# Substitutions in a minibinder against a DUF6714 family protein

The target is a DUF6714 family protein from Burkholderia multivorans.

Target sequence: MKIDFSVFDNHFFPSGEPIGYGGGIEPRDVEDFFRRRRRFDVTLGDLNNVYEHDPSACLEFMLPRAFAFFLPAFMQISILDYEEADVISDTVVYRLCDMAKGRADDNLSAVLSSYTHEQLEVIPNFFGNEQNRMETLQSRFGF

Starting binder: MTLREEIQLVKAQVAVHIAAKRGEDPTVFKNVADLPAEERQKVFALVDRYKARVAREREEEEAS

Structure prediction before any mutation:
Amino acid sequence: MKIDFSVFDNHFFPSGEPIGYGGGIEPRDVEDFFRRRRRFDVTLGDLNNVYEHDPSACLEFMLPRAFAFFLPAFMQISILDYEEADVISDTVVYRLCDMAKGRADDNLSAVLSSYTHEQLEVIPNFFGNEQNRMETLQSRFGF
Amino acid sequence: MTLREEIQLVKAQVAVHIAAKRGEDPTVFKNVADLPAEERQKVFALVDRYKARVAREREEEEAS
Repeated sequence: MKIDFSVFDNHFFPSGEPIGYGGGIEPRDVEDFFRRRRRFDVTLGDLNNVYEHDPSACLEFMLPRAFAFFLPAFMQISILDYEEADVISDTVVYRLCDMAKGRADDNLSAVLSSYTHEQLEVIPNFFGNEQNRMETLQSRFGF
Repeated sequence: MTLREEIQLVKAQVAVHIAAKRGEDPTVFKNVADLPAEERQKVFALVDRYKARVAREREEEEAS
């Protein structure tokens, strides 16, 4: 029901590690945007109004350690901004699925190995909440 | 593979990692029975890597 994001600390991603992979405008803008924010300082408003690109693509341009670090923020946004964040929710779902299928540059195990078991439990709870989102929307249209 | 099956694959892999972090038996992945056989093999491979890591850690501890 409620997802406990306090199992993730709210701090900056380590300054000595890159966030976005090099070589393109979008990965560099991912680096600049996320470098300036602690994990949970990332908001839907900033993603829509300050980040200069499609926010649904942010996670694809992150290196694996940065993806693992900011993933909880995207999950929290999709829950707290429930009606407006469906694109963010879809991005989280599709990225995790691609990693599990071996279609991403890194496998899911690389992301999960850095989490504690309390942190890992957030992921299945997120999928439970995502299913409720779909059922809620269907119910509102079906009435 | 459907999106629902892909989500189940993610959940199964997470469950193996949770069991590993808790020091529990990874065989609690009985919930993977509904996955296609190829995808179940991915989960079993993850269990095997976990077991190999534990075996190496035991050997290192005994050598000290």

All structures and binding effects here are computed, and would need confirming by experiment.

## Step 1: K51L

Binder K51, in helix 2, has no stable contact with the target. What does leucine do there?

Result: The substitution is predicted to be advantageous, and joins the running best. L51 makes no stable contact either. Some contacts shift along helix 1, where binder K21 gains target L120, but they offer no clear explanation.

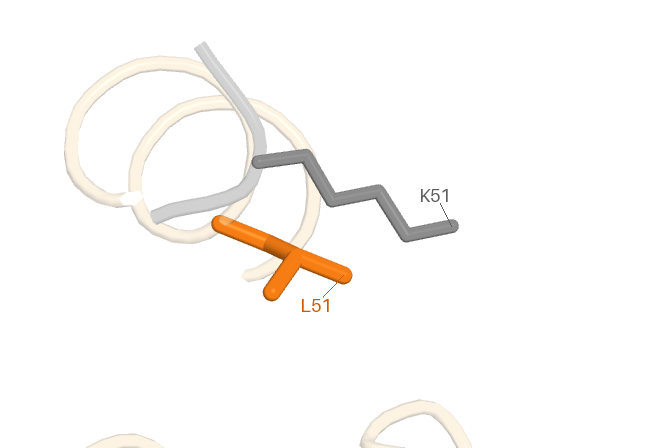
K51L, with the old binder overlaid on the new pose, the old side chain gray and the new orange; target residues, blue in close-ups, are too distant to appear. Each close-up shows one of several predicted models, with close polar atoms joined by dashes; the description keeps to bonds found in a majority of the models.

## Step 2: H17F

Binder H17, in helix 1, rests against target L112, S113 and L120. Can phenylalanine replace it?

Result: Phenylalanine is predicted to be damaging. It reaches target S109 but leaves L120, and binder R22 and Y50 lose hydrogen bonds to the target. The larger, nonpolar ring may fit this partly polar site poorly.

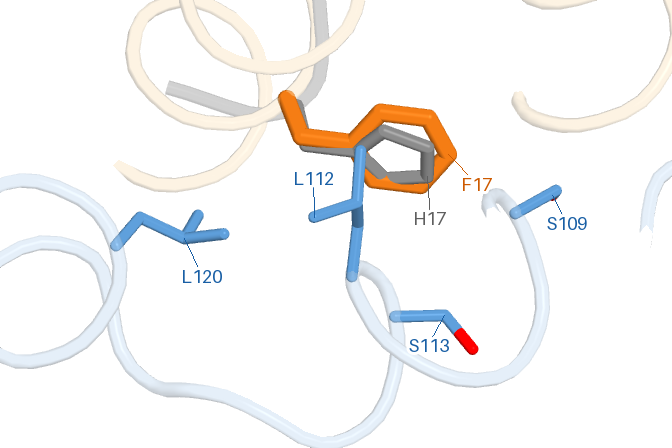
H17F with target S109, L112, S113 and L120.

## Step 3: R22V

Binder R22, in helix 1, lies against target H117 and hydrogen-bonds to it. What follows from shortening it to valine?

Result: This change is predicted to be strongly advantageous, and the running best now carries K51L/R22V. V22 still touches H117, while binder V10 and Q13 gain target L108 and binder H17 hydrogen-bonds to target S109. Removing a long, flexible side chain may let the helix seat better.

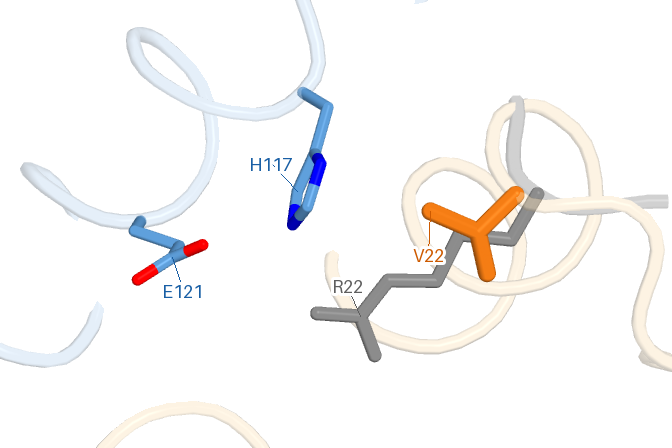
R22V with target H117 and E121.

## Step 4: E6Y

Binder E6, in helix 1, touches target C97 and forms a salt bridge with target K101. How does tyrosine fare?

Result: Tyrosine is predicted to be severely damaging. The variant has no reliable pose from which to read contacts. Losing the charge pair, adding a bulky ring, or both could be responsible.

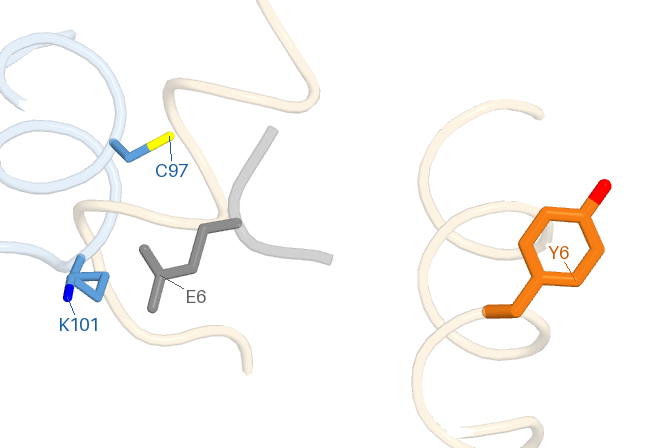
E6Y overlaid on the earlier design's pose, with target C97 and K101.

## Step 5: V54K

Binder V54, in helix 2, sits against target E121. What happens with a positively charged lysine?

Result: Lysine is predicted to be tolerated, with no net gain, so the running best keeps valine. K54 only grazes target H117 and E121 and forms no salt bridge. Nearby opposite charges do not necessarily pair.

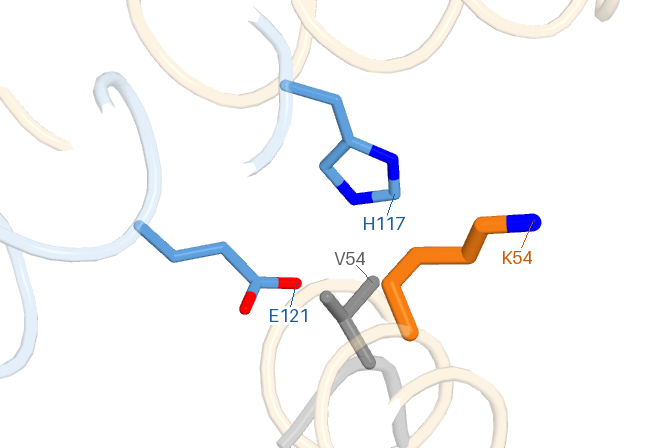
V54K with target H117 and E121.

## Step 6: I18V

Binder I18, in helix 1, meets target H117 and L120. Does trimming it to valine matter?

Result: The trim is predicted to be neutral and is not kept. V18 holds the same partners, although binder K21 and V22 lose touch with H117. A smaller branched hydrophobe seems sufficient.

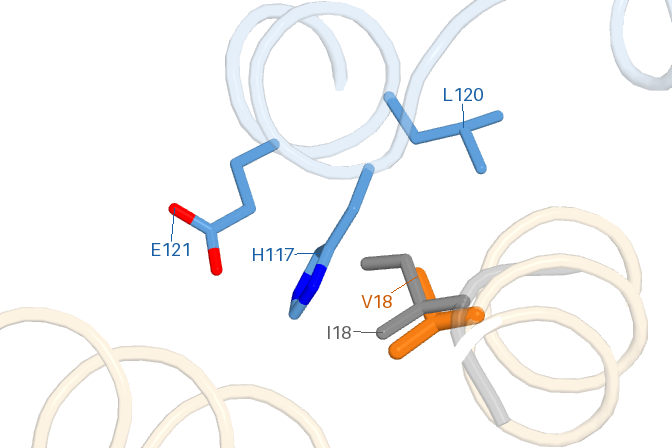
I18V with target H117, L120 and E121.

## Step 7: I7V

Binder I7, in helix 1, contacts the hydrophobic V93 and F127 of the target. What is the effect of valine here?

Result: Valine is predicted to be tolerated, leaving the running best unchanged. V7 keeps F127 but loses V93, suggesting that the V93 contact adds little.

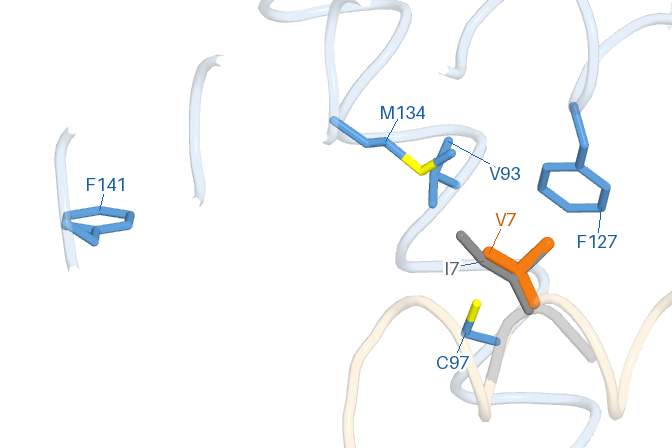
I7V with target V93, C97, F127, M134 and F141.

## Step 8: L9F

Binder L9, in helix 1, only brushes target A100 and K101. What does a phenylalanine ring change?

Result: The ring is predicted to be neutral and is not adopted. F9 lies against K101, while binder E6 switches its salt bridge from K101 to target R103. These gains and losses may cancel.

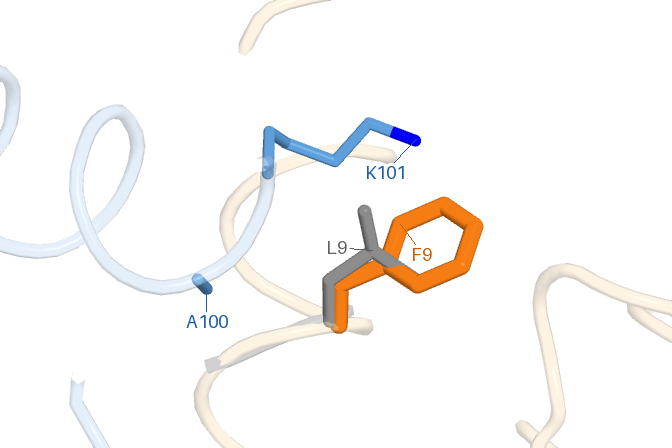
L9F with target A100 and K101.

## Step 9: E62N

Binder E62, near the end of helix 2, has no lasting target contact. Does neutral asparagine make a difference?

Result: Asparagine is predicted to be advantageous, making the running best K51L/R22V/E62N. N62 also stays off the target, while binder I18 regains target E121. Removing a negative charge might help near the target's glutamates, but the contacts do not establish this.

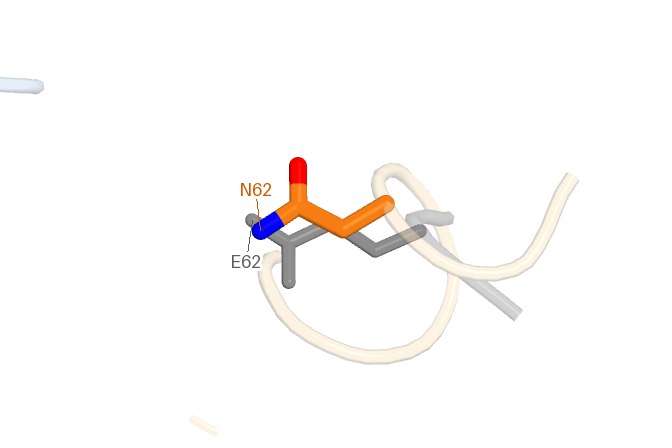
E62N, with no target residue near enough to be drawn.

## Step 10: V14L

Binder V14, in helix 1, nestles among target L112, L120, I123 and P124. How does the larger leucine fare?

Result: Leucine is predicted to be severely damaging. L14 retains L112, I123 and P124 but loses L120. The chemistry is still hydrophobic, so shape is the likely problem: this pocket seems to suit a compact side chain.

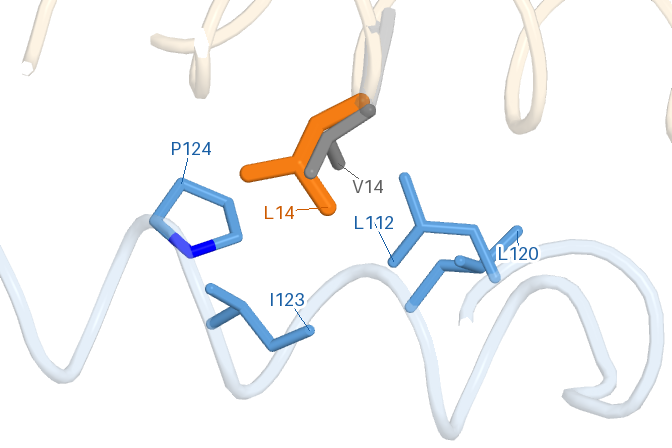
V14L with target L112, L120, I123 and P124.

## Step 11: V54H

Binder V54 still rests on target E121. What about histidine in its place?

Result: This substitution is predicted to be damaging. H54 scarcely reaches target H117 and E121, and binder K21 loses target Y115 and T116. Lysine makes similarly faint contacts without a penalty, so the rigid ring may be harder to accommodate.

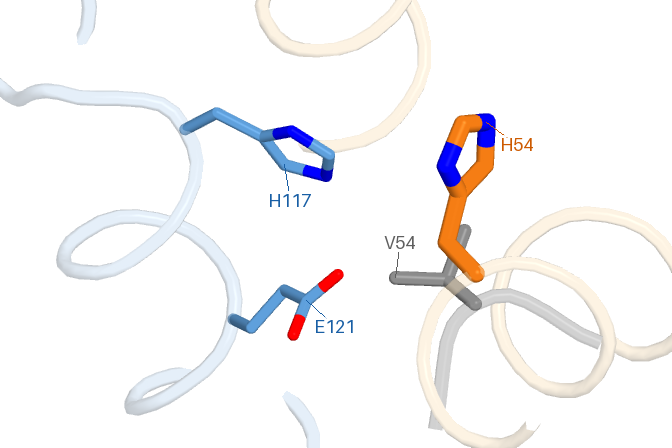
V54H with target H117 and E121.

## Step 12: H17Q

Binder H17 now hydrogen-bonds to the side chain and backbone of target S109, and also touches target L112, S113 and L120. Can glutamine stand in?

Result: Glutamine is predicted to be tolerated, though the running best keeps histidine. Q17 loses the hydrogen bonds, so they appear dispensable. It keeps L112 and, unlike phenylalanine, L120, which may matter more.

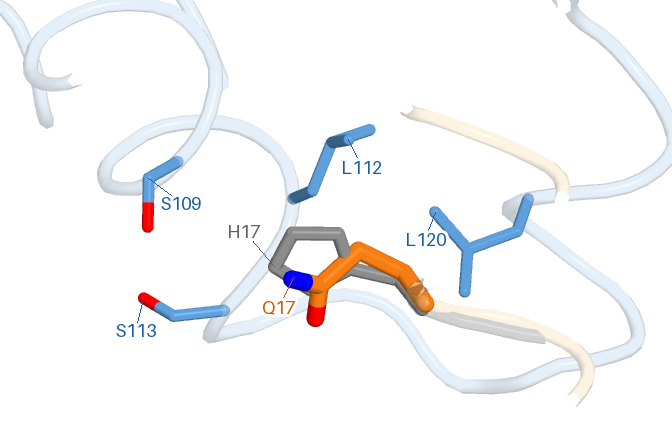
H17Q with target S109, L112, S113 and L120.

## Step 13: I18Q

Binder I18 now lies against target L120 and E121. What does glutamine do at this position?

Result: The swap is predicted to be severely damaging, and no dependable pose emerges. Since valine is tolerated, the likely cause is placing a longer, polar side chain against the hydrophobic L120.

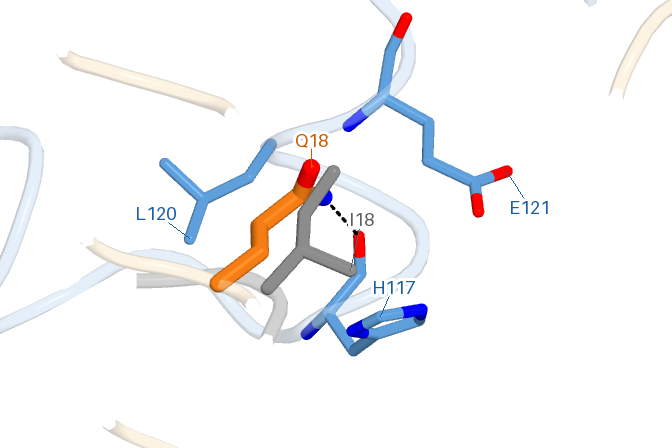
I18Q with target H117, L120 and E121.

## Step 14: K21E

Binder K21, in helix 1, hydrogen-bonds to the backbone of target S113 and Y115 and runs along target Y115, T116, H117 and L120. What if its charge is reversed?

Result: Reversal is predicted to be damaging. E21 touches T116 and H117 and hydrogen-bonds to the H117 backbone, but cannot donate to backbone carbonyls as lysine does. It also sits near target E118, probably adding repulsion.

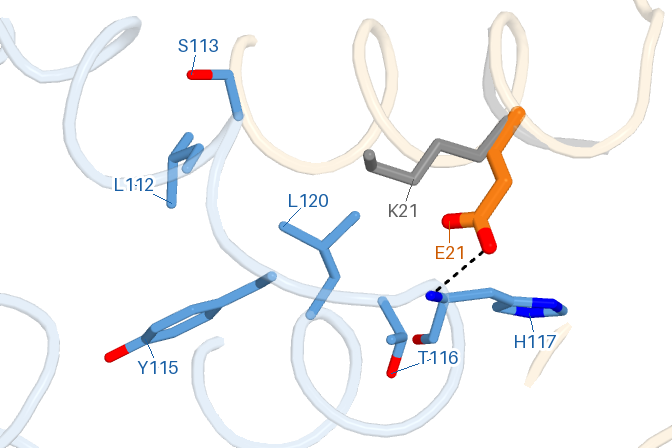
K21E with target L112, S113, Y115, T116, H117 and L120.

## Step 15: E59K

Binder E59, in helix 2, makes only marginal contact with target M1. How does lysine compare?

Result: Lysine is predicted to be damaging. K59 has no stable target contact. Elsewhere, binder R58 gains a salt bridge to target E118, while binder K21 loses its hydrogen bond to target S113. The cause is unclear, but making helix 2 more positive does not always help.

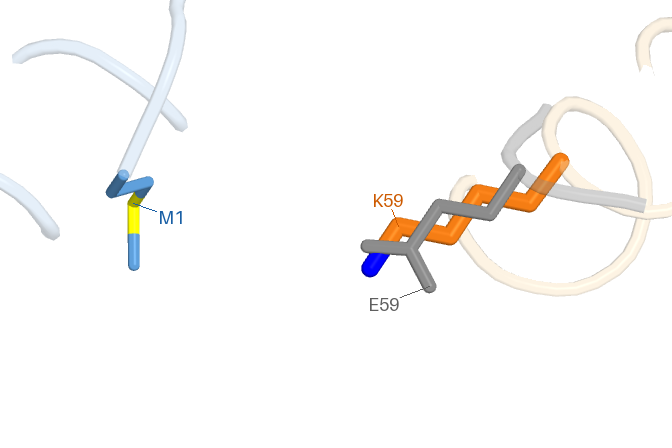
E59K with target M1.

## Step 16: K21V

Binder K21 still bonds to the backbone of target S113 and Y115. Can a small, uncharged valine serve?

Result: Valine, too, is predicted to be damaging. V21 just skims target H117. Repulsion cannot explain this outcome, so the loss of lysine's reach and hydrogen bonds is the likelier cause common to both substitutions.

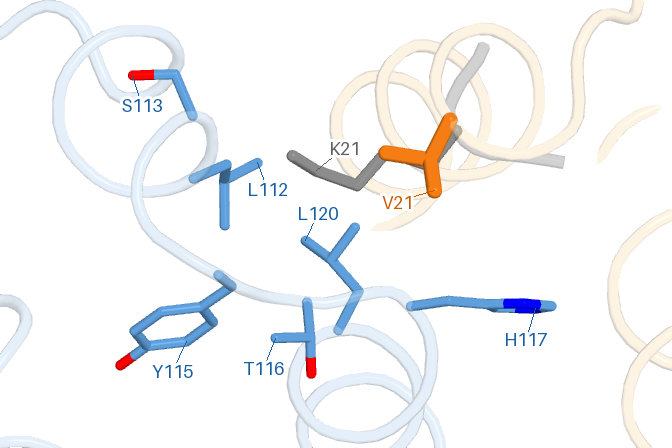
K21V with target L112, S113, Y115, T116, H117 and L120.

## Step 17: K11L

Binder K11, in helix 1, leans on target F127. What does hydrophobic leucine do beside this ring?

Result: The substitution is predicted to be damaging. L11 keeps F127 and adds target P124, but binder V10 loses F127 and binder K21 loses target Y115 and T116. The branched side chain may nudge the helix out of place.

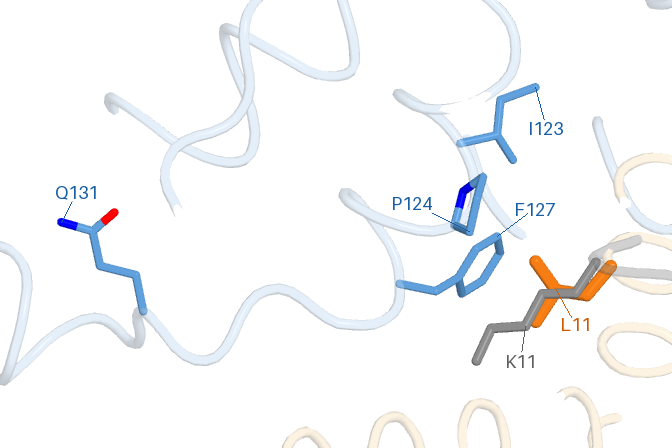
K11L with target I123, P124, F127 and Q131.

## What this target wants from a binder

The best design overall is K51L/R22V/E62N, predicted to bind much better than the start, with a confidently modelled interface.

Final binder: MTLREEIQLVKAQVAVHIAAKVGEDPTVFKNVADLPAEERQKVFALVDRYLARVAREREEENAS

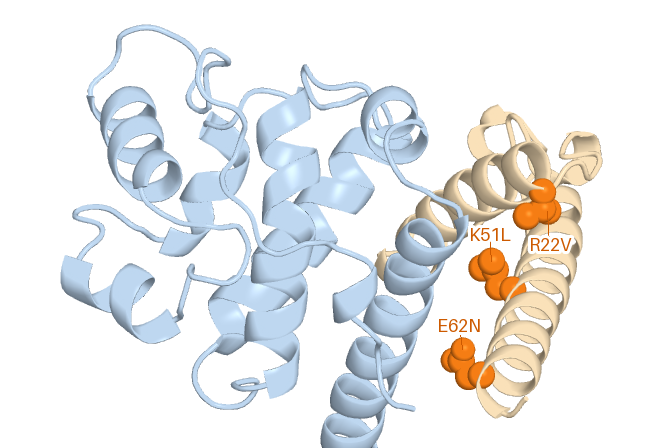
The final complex, with the target pale blue, the binder pale orange and the substituted side chains as orange spheres.

The predictions favor an interface carried by binder helix 1. At its center, they favor compact V14 in the target's L112, L120, I123 and P124 pocket, and isoleucine or valine at binder position 18 against L120. Binder L3, I7 and V10 extend the packing across target Y94, V93, L96, C97 and F127, with valine also acceptable at position 7.

Around this core, the predictions favor binder E6 paired with target K101, binder K11 beside target F127, and binder K21 reaching the backbone of target S113 and Y115. Binder position 17 accepts histidine or glutamine, and position 22 does better with valine than arginine. Helix 2 contributes at the edge: in the final model, binder L51 touches target P124, while binder V54 and R58 meet target E121.

In the binder, the predictions argue most strongly against tyrosine at 6, leucine at 14 and glutamine at 18. They also disfavor leucine at 11, phenylalanine at 17, glutamate or valine at 21, histidine at 54 and lysine at 59.